The target was a bacterial acyl dehydratase.

Target sequence: MSGLYLEDLTVGRRFVSAEHQLDVEQIKAFAGRFDPQPFHLDEAAAAASLFGGLAASGWHTAAITMRLLVEGGLPLAGGIVGAGGEIAWPQPTRPDDVLTVETEVLEVRPSRSRPERGLVTVRIVTRNQRGEELQVATMKAVALRRPPD

Starting binder sequence: SEIEEILRELSRAVKEGKSDEEIAKLGFRLIELVKSKGLSLAQLQAIHKALEALARETGNKVVKHLAIRVQYYVQAAAEAQASGSSSSSSSR

All structures here were modeled, and every effect on binding is a prediction drawn from them, not a measurement.

The first mutant combined Ile68→Tyr and Tyr72→Ser in the binder's fourth helix. Ile68 had rested against the target's Val16 and Glu102, while Tyr72 had covered target Val16, Ser17 and Ala18. The pair scored far below the starting design, which remained the current lead. The model could not place this binder with confidence. Crowding at 68 or the loss of the ring at 72 could have been responsible.

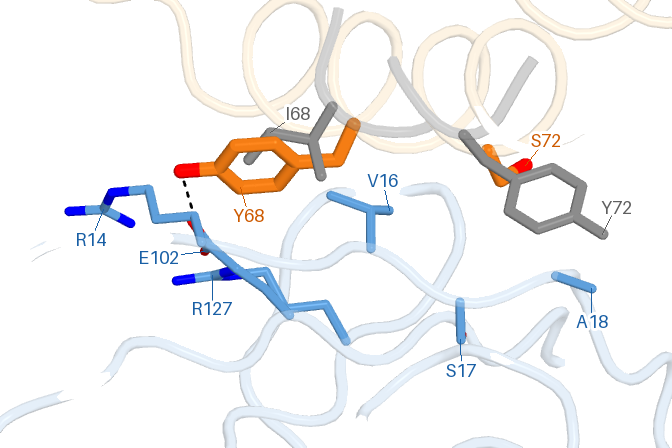
Ile68→Tyr and Tyr72→Ser near target Val16, Ser17, Ala18 and Glu102, with old side chains in gray, new ones in orange and target residues in blue. These views use one predicted model apiece and draw its polar contacts as dashes; the discussion ignores those that don't recur across predictions.

Gln71→Glu altered a residue on the same helix that lay against target Val16. This mutant came out ahead in the prediction and became the current lead. Glu71 kept the Val16 contact and added a salt bridge to target Arg14. Glutamate has nearly the shape of glutamine, so it probably supplied a complementary charge without disturbing the fit.

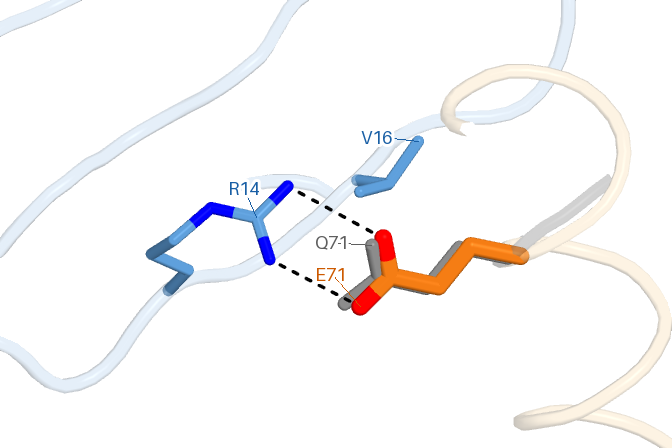
Gln71→Glu beside target Arg14 and Val16.

Glu71→Ala then trimmed the side chain that reached both Arg14 and Val16. It scored below the current lead. Alanine made no lasting contact with the target, and a contact between binder Glu79 and target Met1 also disappeared. A methyl group presumably offered neither the reach nor the charge that this strand of the target favored.

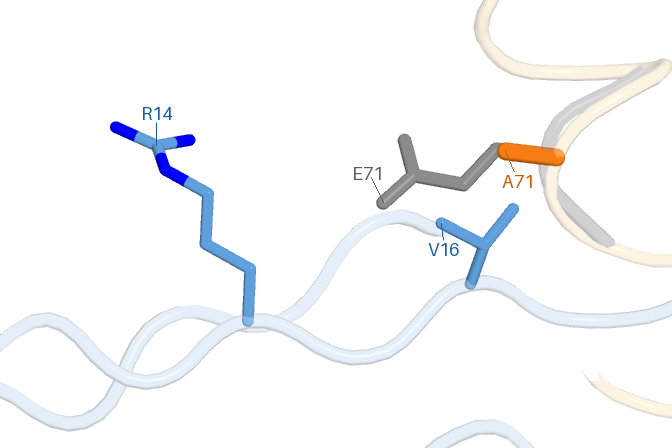
Glu71→Ala with target Arg14 and Val16.

In the binder's second helix, Glu21→Met replaced a residue that formed a salt bridge with target Arg130. The prediction put this mutant far behind. Methionine only grazed the arginine, and Glu79 again lost touch with Met1. Since methionine is similar in length to glutamate but uncharged, the missing charge pair was the likely cause.

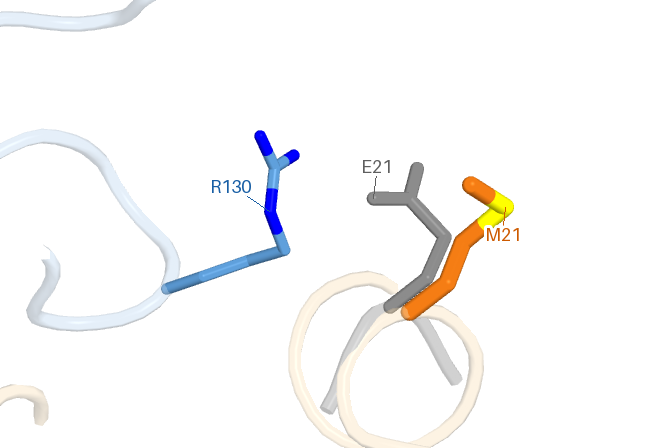
Glu21→Met next to target Arg130.

The next mutant joined Val62→Ile with Glu71→Gln. Val62 had leaned on target Arg130, and Glu71 had engaged Arg14 and Val16. Together they scored far below the current lead. Ile62 still met Arg130, but Gln71 lost the salt bridge and only brushed Val16, while binder Ala24 parted from target Gln129. Undoing the earlier gain at 71 probably explained some of the drop, and the bulkier isoleucine may have added to it.

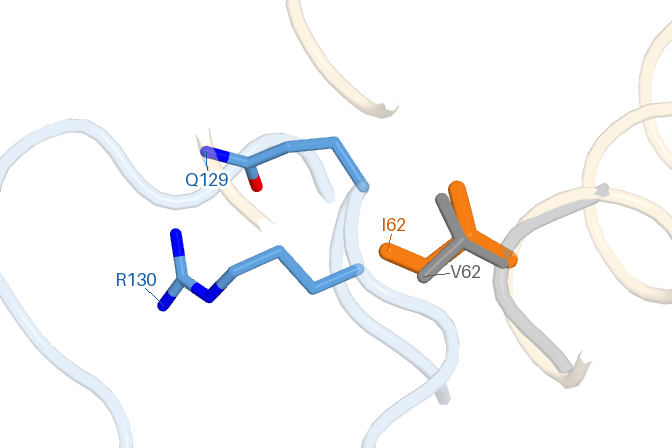
Val62→Ile near target Gln129 and Arg130.

Asp20→Glu lengthened a second-helix side chain that sat against target Arg130. This mutant came out behind. Glu20 lay close to the target's Glu132, and the contact between Ala24 and Gln129 was lost. One extra methylene apparently carried the negative charge toward another acid, so even a conservative replacement could introduce repulsion.

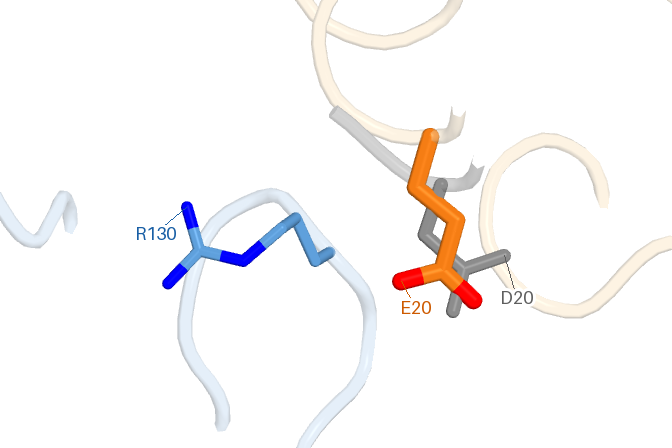
Asp20→Glu beside target Arg130.

His65→Phe changed a fourth-helix residue that nestled among target Arg127, Gln129 and Gly131 and hydrogen-bonded to the backbone of Asn128. It fell far behind in the prediction. Phenylalanine touched target Thr100, Arg127 and Gly131, but lost Gln129 and the hydrogen bond. New contacts from binder Ile68 to target Glu102 and from binder Arg69 to Thr100 did not compensate. The loop seemed to need histidine's ring nitrogen as a partner for its backbone, something a hydrocarbon ring cannot provide.

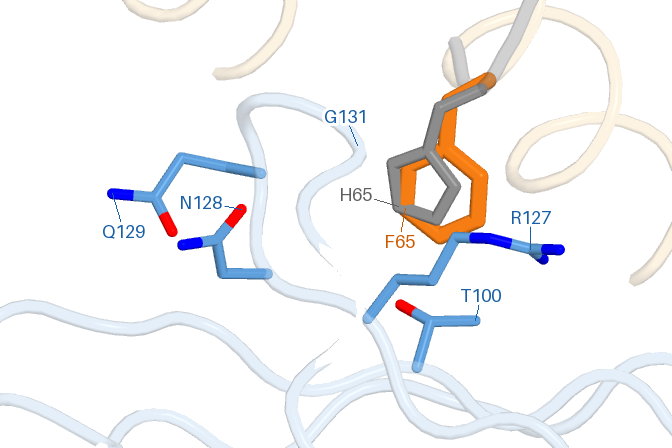
His65→Phe among target Thr100, Arg127, Asn128, Gln129 and Gly131.

Ile68→Phe and Glu71→Tyr put aromatic rings at two positions that touched target Val16, the latter also paired with Arg14. The result was a mutant far below the current lead. Phe68 lay against Arg14 and Glu102 instead of Val16, and Tyr71 kept Val16 but formed no salt bridge. Losing the acid at 71 was a plausible cause, as before, though the ring at 68 may also have fitted poorly.

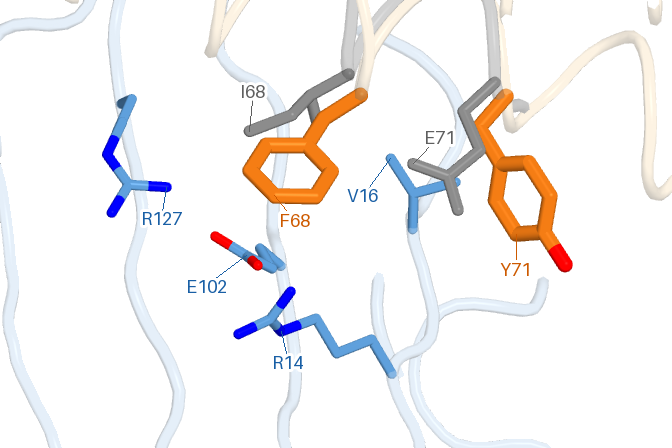
Ile68→Phe and Glu71→Tyr with target Arg14, Val16, Glu102 and Arg127.

Glu21→Asp shortened the acid paired with target Arg130, and the accompanying Tyr72→His changed the ring lying over Val16, Ser17 and Ala18. This mutant scored above the current lead and took its place, carrying both replacements forward. Asp21 preserved the salt bridge, while His72 kept tyrosine's contacts and added a hydrogen bond to the Val16 backbone. Elsewhere, binder Arg69 reached target Thr100 and binder Tyr73 hydrogen-bonded to target Glu19. The new backbone bond offered an appealing explanation, but neither replacement was tried alone.

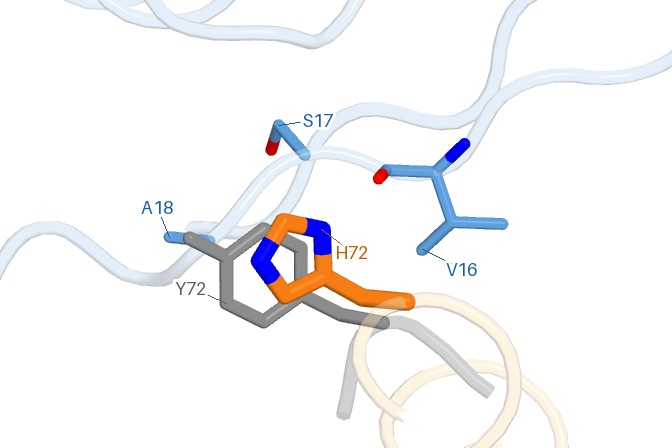
Tyr72→His over target Val16, Ser17 and Ala18.

Phe28→Asp changed a second-helix residue that had no stable contact with the target. The mutant came out ahead and became the new current lead. Asp28 made only a glancing contact with target Gln129. His72 gained a hydrogen bond to the Ser17 backbone, while the Arg69 contact with Thr100 and the Tyr73 bond to Glu19 vanished. A small shift in how the binder sat may have helped, but the contacts did not clearly explain the gain.

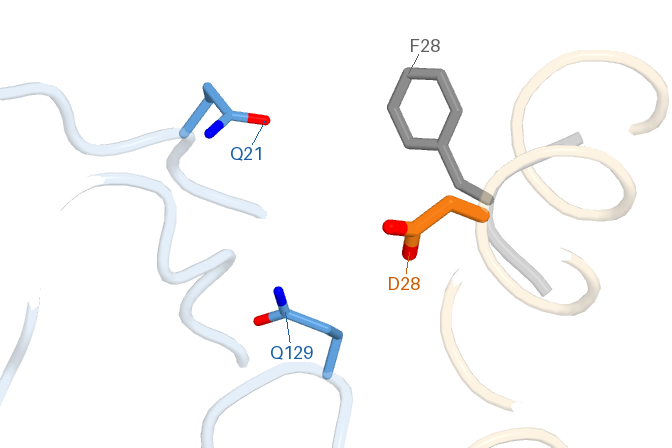
Phe28→Asp near target Gln21 and Gln129.

Arg69→Gln was paired with Ser91→Trp. Arg69 had formed a salt bridge with target Glu19, whereas Ser91, in the binder's tail, had no regular partner. The prediction placed the pair far behind the current lead. Gln69 hydrogen-bonded to Glu19, and Tyr73 also touched and bonded to that residue, but His72 lost its bond to Ser17. Because Trp91 made no steady contact either, suspicion fell mainly on trading a charge pair for a neutral hydrogen bond, although that replacement was not isolated.

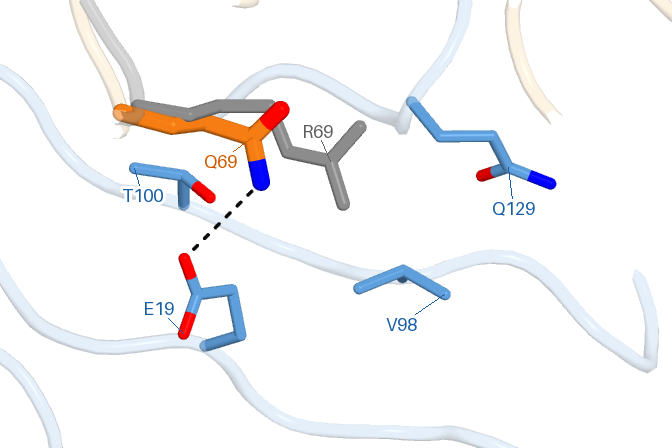
Arg69→Gln with target Glu19, Val98, Thr100 and Gln129.

Ile31→Val removed a carbon from a second-helix residue that only skimmed target Glu19. The mutant scored about level with the current lead and was not kept. Valine made the same marginal contact, suggesting that a slightly smaller branched hydrocarbon served equally well.

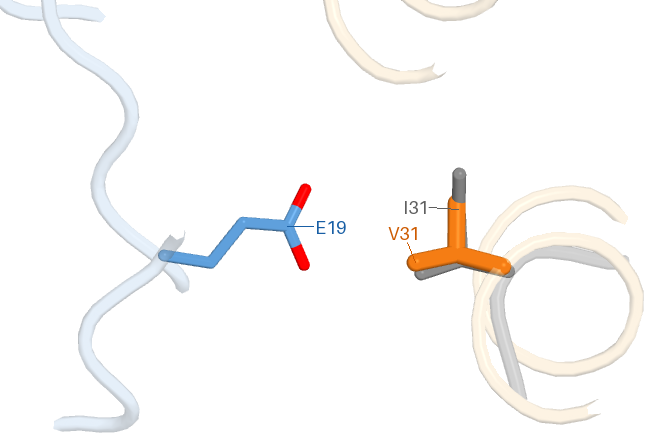
Ile31→Val near target Glu19.

Ser40→Thr, in a binder loop with no persistent target contact, came with Ile68→Val at a position resting on target Val16. The prediction was essentially unchanged, and the current lead stayed. Thr40 found no partner, and Val68 still met Val16. A small aliphatic side chain appeared sufficient at 68, in contrast to the large rings present in two earlier double mutants.

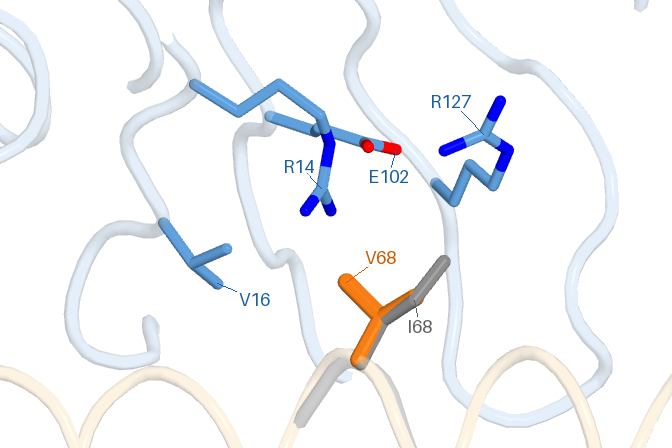
Ile68→Val with target Arg14, Val16, Glu102 and Arg127.

Ile31→Asp returned to the residue at the edge of target Glu19. This mutant scored far below the current lead. No reliable binding arrangement emerged, so there were no new contacts to interpret. Given that valine was tolerated, the charge was a likelier problem than the smaller size. Aspartate could have repelled Glu19 or unsettled the hydrophobic packing between the binder's own helices.

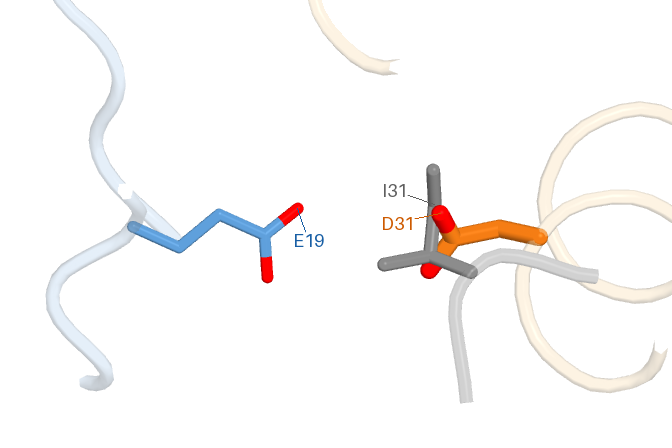
Ile31→Asp near target Glu19.

Tyr73→Phe removed the hydroxyl from a fourth-helix residue with no consistent target contact in the current lead. The two designs came out roughly even, and tyrosine was retained. Phe73 likewise stayed clear of the target. The hydrogen bond to Glu19 that Tyr73 had made in some other mutants thus seemed dispensable in this setting.

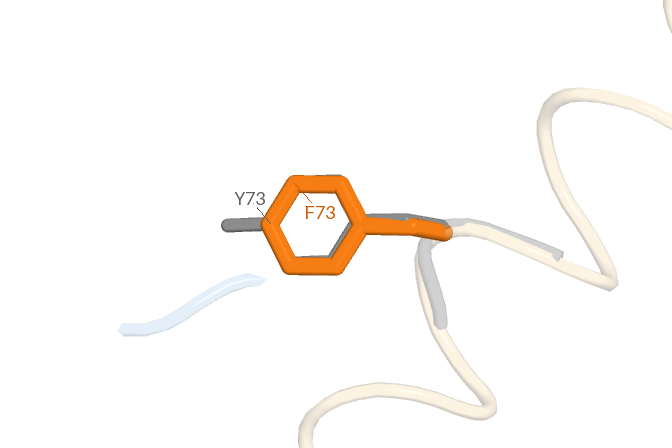
Tyr73→Phe, with no target residue near enough to be drawn.

Ala24→Asn was combined with His65→Phe. Ala24 had sat against target Gln129, and His65 had held the stretch from Arg127 to Gly131, including the Asn128 backbone. The mutant came out far behind in the prediction. Its position on the target could not be modeled with confidence. Phe65 had already been costly by itself and probably was again, which left the effect of Asn24 unresolved.

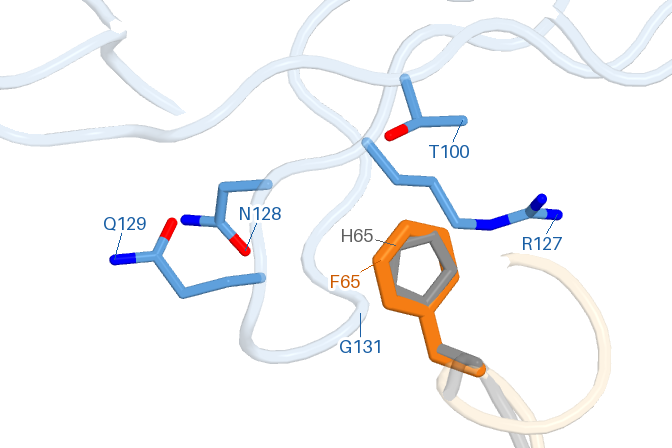
His65→Phe beside target Thr100, Arg127, Asn128, Gln129 and Gly131.

The best design overall carried Glu21→Asp, Phe28→Asp, Gln71→Glu and Tyr72→His. It scored far above the starting design, and its interface was predicted with confidence.

Final binder sequence: SEIEEILRELSRAVKEGKSDDEIAKLGDRLIELVKSKGLSLAQLQAIHKALEALARETGNKVVKHLAIRVEHYVQAAAEAQASGSSSSSSSR

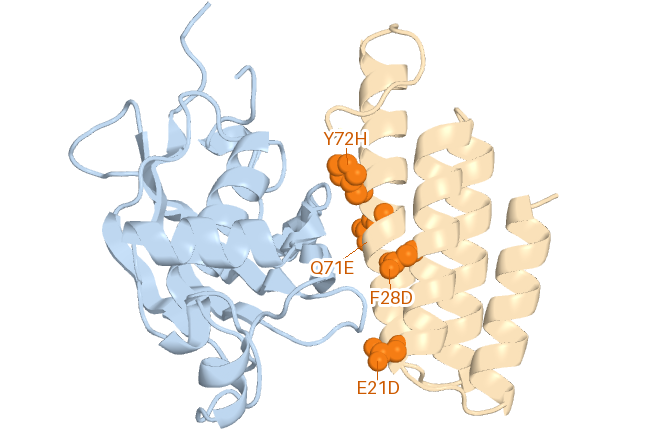
The whole final complex, with the target in pale blue, the binder in pale orange and the side chains that differ from the start as orange spheres.

Taken together, the predictions favored a binder that met the target's exposed charges with opposite ones: an acid at 21 for Arg130, glutamate at 71 for Arg14 and, less certainly, arginine at 69 for Glu19. They also favored polar side chains able to bond to the target's backbone. His65 served Asn128, His72 served Val16 and Ser17, and Gln75, which was never varied, also served Val16. Compact residues filled in around these anchors, with binder Asp20 and Val62 against Arg130, Ala24 against Gln129, and isoleucine or valine at 68 against Val16. Aspartate was preferred to phenylalanine at 28 for unclear reasons, while 73 accepted either tyrosine or phenylalanine.

The predictions argued against neutralizing the salt bridges, replacing His65 with a nonpolar ring, lengthening Asp20 toward target Glu132, or putting an acid at 31, where isoleucine or valine suited best. Large aromatic rings at 68 were also best avoided, though that caution rested only on double mutants.